Substitutions in a minibinder against a Bacillota recombinase

A methionine on a helix near the target's C-terminus lies at the heart of this site, amid a hydrophobic strip bordered by charged side chains. The target is a resolvase/invertase-type recombinase catalytic domain-containing protein from Bacillota, and the binder is a three-helix miniprotein of 64 residues. Every structure and binding outcome here is computed, not measured.

Target sequence: MKLSEWARKRGITYKTAWRWVKEGKMPVPFEITPSGTILVHEPEAPKAGIVALYARVSSSDQKADLERQVVRLLEFANAQGLSVGKTVKEIGSGLNGKRRELIKLLSDPNVTTIVVEHRDRLTPVGFEFLEAALRAQGRRVLVVEEEEKENADDLVRDMTEVLTSLAARLYGKRSARRRAKRALEALQREDP

Starting binder: SMSFMERLRALVAKIRRYMRRDGGASDEAWDALDQLEELANDPDTEDEDIADVAVRLMRAMGVI

In silico complex, binder last:
Amino acid sequence: MKLSEWARKRGITYKTAWRWVKEGKMPVPFEITPSGTILVHEPEAPKAGIVALYARVSSSDQKADLERQVVRLLEFANAQGLSVGKTVKEIGSGLNGKRRELIKLLSDPNVTTIVVEHRDRLTPVGFEFLEAALRAQGRRVLVVEEEEKENADDLVRDMTEVLTSLAARLYGKRSARRRAKRALEALQREDP
Amino acid sequence: SMSFMERLRALVAKIRRYMRRDGGASDEAWDALDQLEELANDPDTEDEDIADVAVRLMRAMGVI
């Protein structure tokens, strides 16, 4: 779009926008045509879409924690200037639970921003794939606490390594070794 | 390179942080985690005792 049109949409004068071009202070890409017209290449305008809060606990005994999560997510969204259009609460294990409500949320193209307390509330495995898939659709995830240290992928891997080592170390102790191997087999099963 | 006991202690620490953040762990899961930590810090611990408590913890967590 022309620089004058861009300036009007931002509520600034053309003189101010022109000064930003000359001073290298433009917040968006632009080009100057051979005729001297300044064309602003603003990134895709934010799509009008629904901001959804997603809260999850592993069991019904933890319903109070769902409400605590929702309050925290609302406070975060308000601090970011986001208007929340949907709040989703789900009970299901992060490691092997079905996530019907999450699947509905991901399947709704009108939901363009999903807010979660931690990445493992959203998915125990493959967060980076999910984030990339959403980003390709102009959608995003906001994580309130970006603690990367104890994600479920790393936990299951470390559990598997310890159980494998224990099974080998228990040679000659048939009952304990059998119990360790059964646990290892159960841990390694994929649950759709 | 880490020894088995060092790996076990690291796993216990990771599970503790995860359970604190998740908020869904049962009293049995917390008791088993505490017991596993005690075993992991005792150099005379038998591998059979570690296995029994680790399996109990993982069952209480719902991962097996």

That methionine is the target's Met159, and the strip continues through Val162, Leu163 and Leu166. The binder covers it with helices 1 and 3, while binder Lys14 and Asp47 form salt bridges with target Asp158 and Arg169. Substitutions are always in the binder, and residues numbered above 64 always belong to the target.

The first step, V55L in helix 3, is predicted to weaken binding. Binder Val55 only grazes target Arg179, Ala180 and Ala183, and with leucine the binder cannot be placed reliably. The longer side chain may fit poorly there, but no dependable contacts are available to show it. Valine stays.

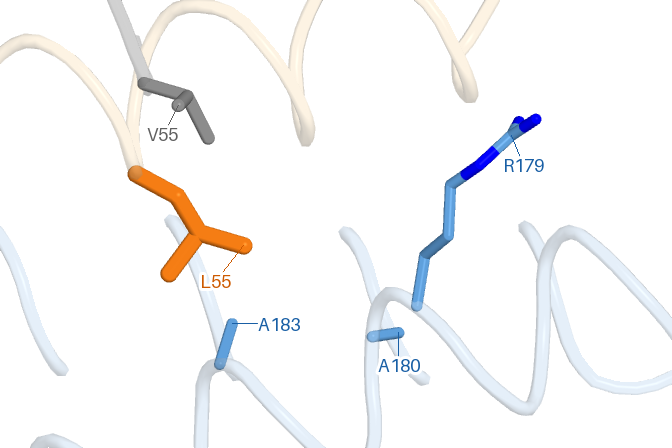
V55L beside target Arg179, Ala180 and Ala183, with the old side chain in gray, the new one in orange and target residues in blue. Here and below, any dashes link polar atoms that lie close in one sampled model; the text goes by what most predictions agree on, which may be fewer bonds.

A54F, also in helix 3, comes out ahead in the prediction. Alanine makes no steady contact with the target, whereas phenylalanine reaches Met159, Val162 and Leu163. The ring probably fills vacant space over the hydrophobic strip, outweighing the loss of some contacts from the binder's loops. This design becomes the running best.

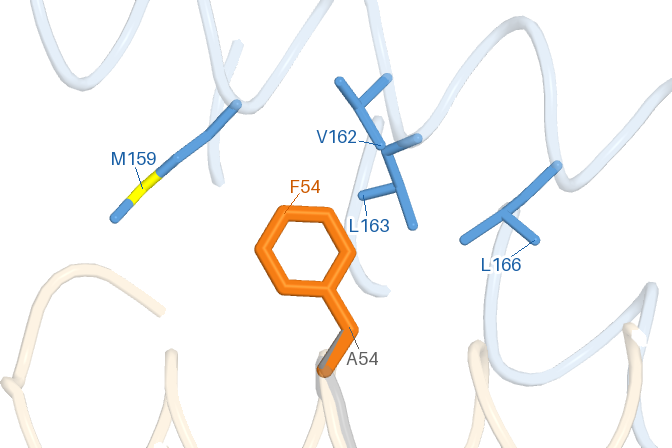
A54F with target Met159, Val162, Leu163 and Leu166, the old binder overlaid on the new pose.

Y18F in helix 1 leaves predicted binding about the same and is not kept. Either ring rests against target Ala152 and Leu155, so the tyrosine hydroxyl appears to add little. Binder Ile15 loses touch with Leu155 at no evident cost.

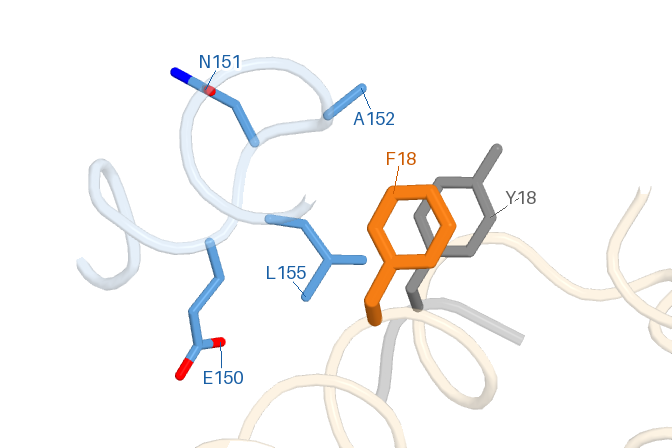
Y18F near target Glu150, Asn151, Ala152 and Leu155.

With R21W, in the loop after helix 1, the prediction is again level. Arginine donates a hydrogen bond to the backbone of target Glu150, while tryptophan merely brushes Phe76. Neither interaction seems decisive, and the running best keeps its arginine.

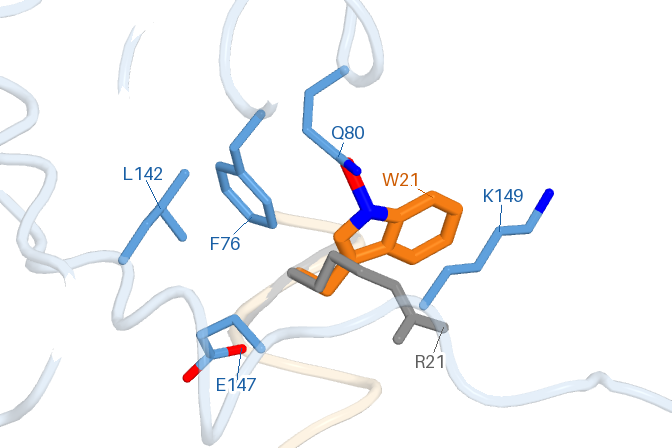
R21W with target Phe76, Gln80, Leu142, Glu147 and Lys149.

M58A in helix 3 makes no appreciable difference to predicted binding. Binder Met58 lies against target Met159, Leu163 and Leu187, and alanine retains only a glancing contact with Met159. Binder Met61 also leaves Met159, while binder Val55 settles onto Ala183. The contacts do not readily explain why losing so much packing costs so little. The substitution is set aside.

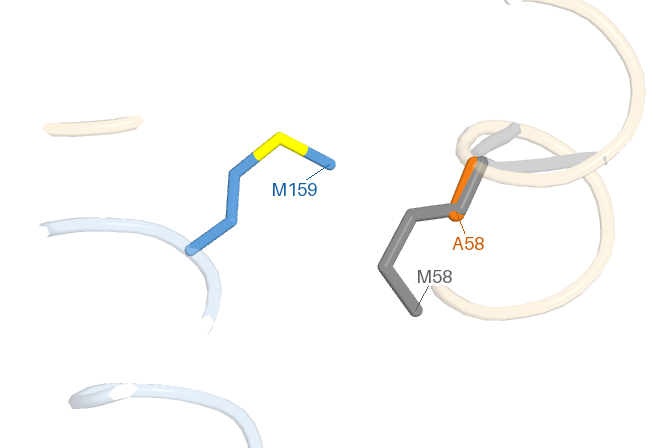
M58A next to target Met159.

R7Q in helix 1 also comes out even in the prediction and is not carried forward. The arginine's hydrogen bond to target Ser165 gives way to faint contact between glutamine and Val162 and Ser165, suggesting that this bond is dispensable here.

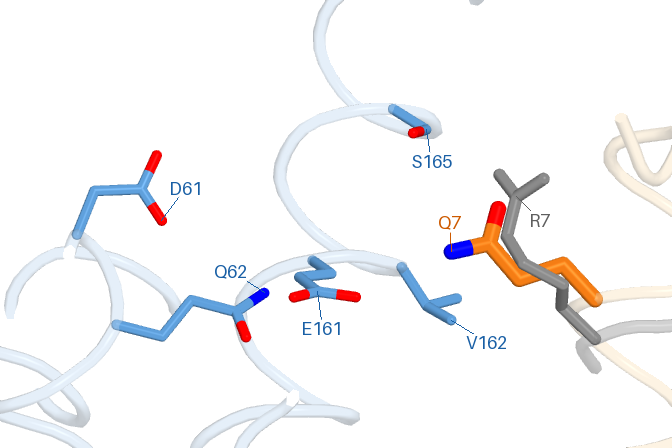
R7Q with target Asp61, Gln62, Glu161, Val162 and Ser165.

The next step combines L33F in helix 2 with M58L in helix 3, and the pair is predicted to strengthen binding. Binder position 33 has no steady target contact before or after. Leucine at 58 keeps Met159 and Leu163 but gives up Leu187. Elsewhere, binder Val55 gains Ala183, binder Ile15 leaves Leu155, and binder Arg17 and Arg21 lose their polar links to Glu150. This step alone cannot divide the credit, and both substitutions enter the running best.

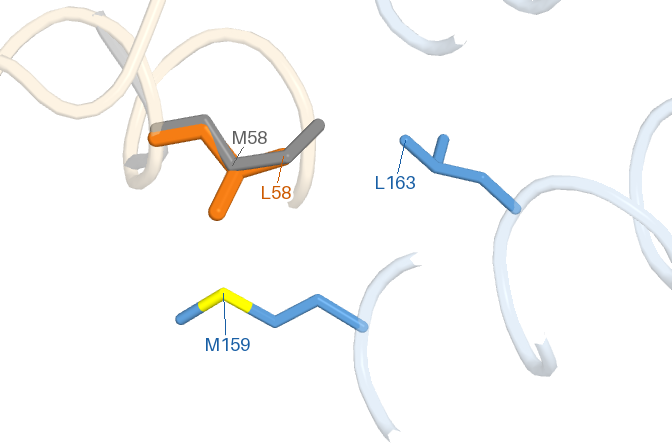
M58L against target Met159 and Leu163.

L58M, which restores the methionine while leaving binder Phe33 in place, comes out behind in the prediction. Both side chains touch target Met159 and Leu163, but the binder shifts and its Glu48 loses a salt bridge to Lys173. Leucine therefore helps in this background, and it is retained. Since alanine did about as well as methionine earlier, bulk is an unlikely explanation. The branched, less flexible leucine may simply fit the strip at a lower cost in mobility.

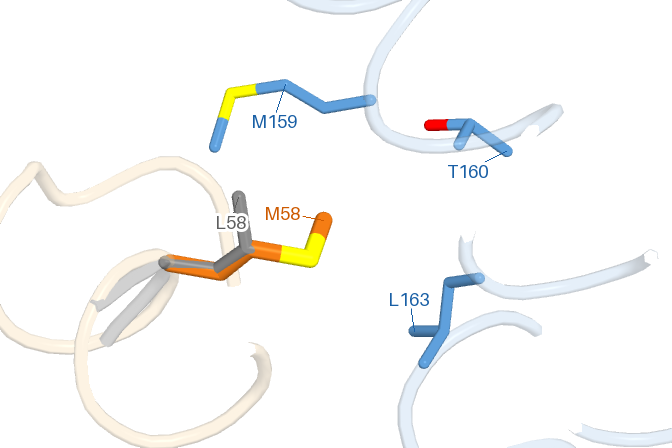
L58M with target Met159, Thr160 and Leu163.

L11W in helix 1 is predicted to weaken binding greatly. Leucine nestles among target Asp158, Met159 and Val162. Tryptophan loses Val162, the pose moves, and binder Ile15 comes off Met159. The indole is probably too large for this spot, and new contacts from the binder's loop at Arg21 and Asp22 do not make up for it. Leucine stays.

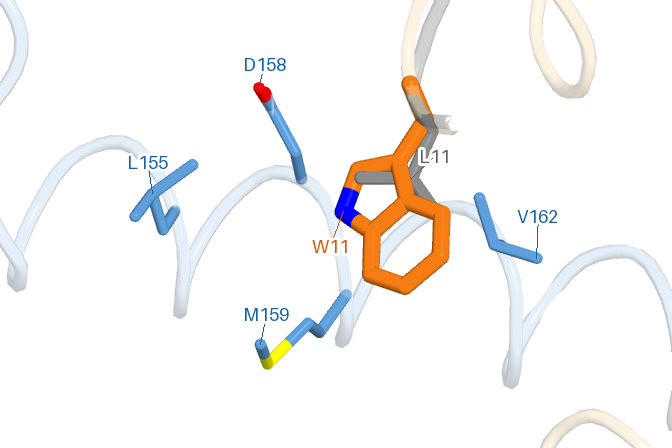
L11W among target Leu155, Asp158, Met159 and Val162.

Made together, R21S in the loop and F54H in helix 3 fall behind in the prediction. Serine trades the arginine's contact with target Ala79 for a hydrogen bond to Asp120. Histidine keeps the phenylalanine's partners and adds a hydrogen bond to the Met159 backbone, yet the binder shifts and its Leu58 loses Leu163. Burying a polar ring on the strip is a plausible penalty, although the two effects cannot be separated. Neither substitution is kept.

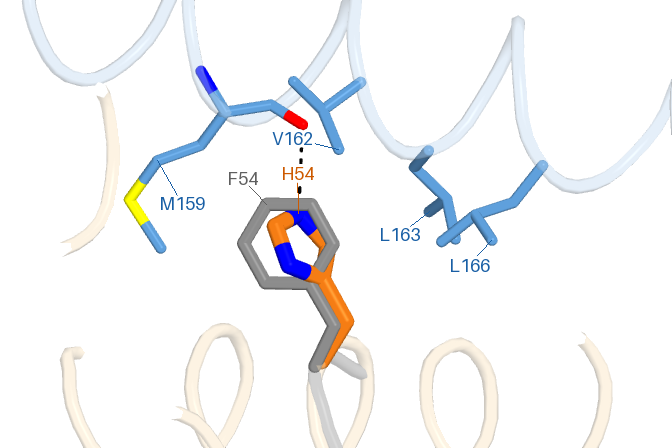
F54H over target Met159, Val162, Leu163 and Leu166.

For A51L in helix 3, the prediction is stronger binding. Alanine touches only target Leu166, while leucine also reaches Leu170, Ala176 and Ala180, spanning the strip's helix and the one that follows. The pose adjusts: binder Arg17 regains its salt bridge to Glu150, and contacts with Leu163 and Ala183 from elsewhere in the binder lapse. Extending the buried hydrophobic surface is the likely benefit, and leucine joins the running best.

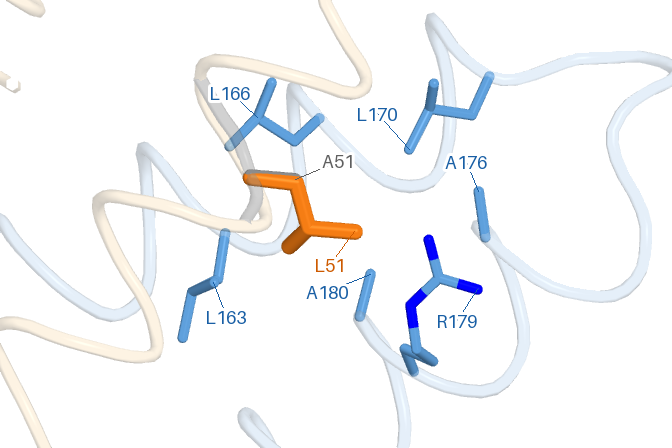
A51L with target Leu163, Leu166, Leu170, Ala176, Arg179 and Ala180.

D47R, at the start of helix 3, comes out far behind in the prediction. Aspartate forms a salt bridge with target Arg169 and lies against Leu166 and Leu170. Arginine loses Leu170 and puts a positive charge beside Arg169, while binder Arg7 loses its hydrogen bond to Ser165. Turning attraction into repulsion probably accounts for much of the drop, and aspartate is retained.

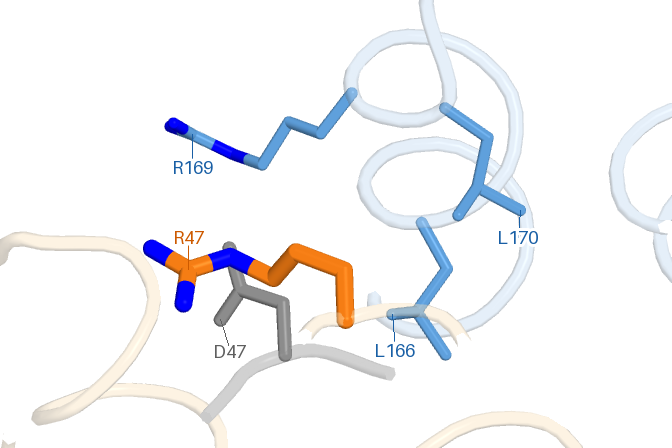
D47R beside target Leu166, Arg169 and Leu170.

Pairing F54H with L58M in helix 3 is predicted to weaken binding sharply. Histidine again keeps the ring's neighbours and bonds to the Met159 backbone, and methionine touches Leu163 as well as Met159, where leucine now touches only Met159. These local contacts do not explain the result, though binder Arg7 does lose a salt bridge to Glu161. A more polar ring beside a more flexible side chain may suit the strip poorly, but their shares are unknown. The running best stands.

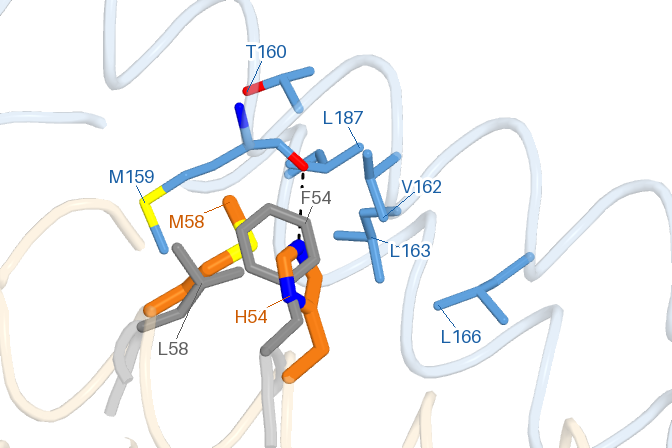
F54H and L58M with target Met159, Thr160, Val162, Leu163, Leu166 and Leu187.

R16W in helix 1 has essentially no effect on predicted binding and is not adopted. Arginine pairs with target Glu145 but also sits against the like-charged Arg72, and tryptophan makes no lasting contact. Removing an attraction and a repulsion together may roughly cancel out.

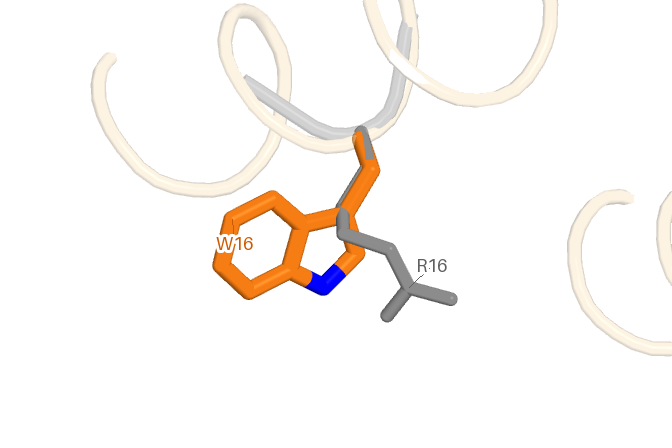
R16W, with no target residue near enough to be drawn.

D27N in helix 2 ties with the running best in the prediction. Aspartate only skims the target's Asp61, Gln62, Lys63 and Ala64, while asparagine donates a hydrogen bond to the backbone of target Asp61. Such a peripheral bond may offer little over bonding to water, and aspartate stays.

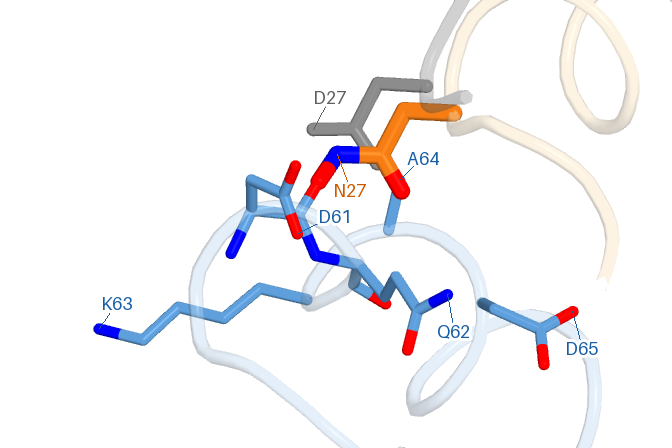
D27N near target Asp61, Gln62, Lys63, Ala64 and Asp65.

The best design overall carries L33F, A51L, A54F and M58L. It comes out far ahead of the start in the prediction, with a confidently modelled interface.

Final binder: SMSFMERLRALVAKIRRYMRRDGGASDEAWDAFDQLEELANDPDTEDEDILDVFVRLLRAMGVI

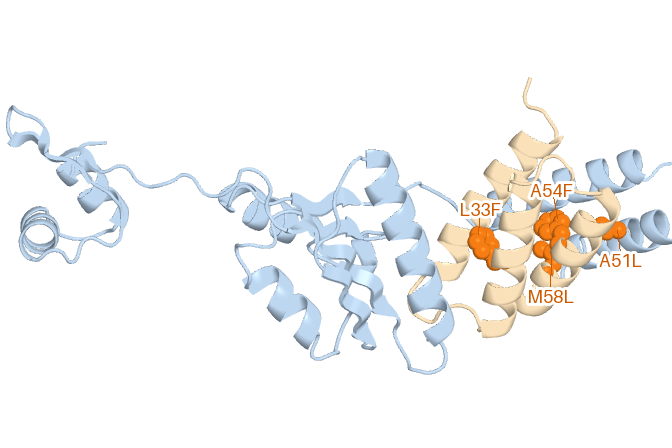
The whole final complex, with the target in pale blue, the binder in pale orange and the side chains that differ from the start as orange spheres.

Against this target, the predictions favor well-fitted hydrophobic cover from Met159 to Leu170. On binder helix 3, that means phenylalanine at 54 over Met159, Val162 and Leu163, leucine at 58 beside Met159, and leucine at 51 reaching Leu170, Ala176 and Ala180. Helix 1 supplies the other side with Leu11, alongside Phe4 and Ile15, which were never varied. At the border, the predictions favor an acidic side chain at binder position 47, facing target Arg169.

They disfavor a positive charge at binder position 47, tryptophan at 11, leucine at 55 and methionine in place of leucine at 58. Histidine at 54 also looks unsuitable, though it appears only in paired substitutions. Binder positions 7, 16, 18, 21 and 27 each tolerate the single substitution tried without gaining from it, so the predicted gains appear to lie mainly in the shape and nonpolar character of the side chains over the strip.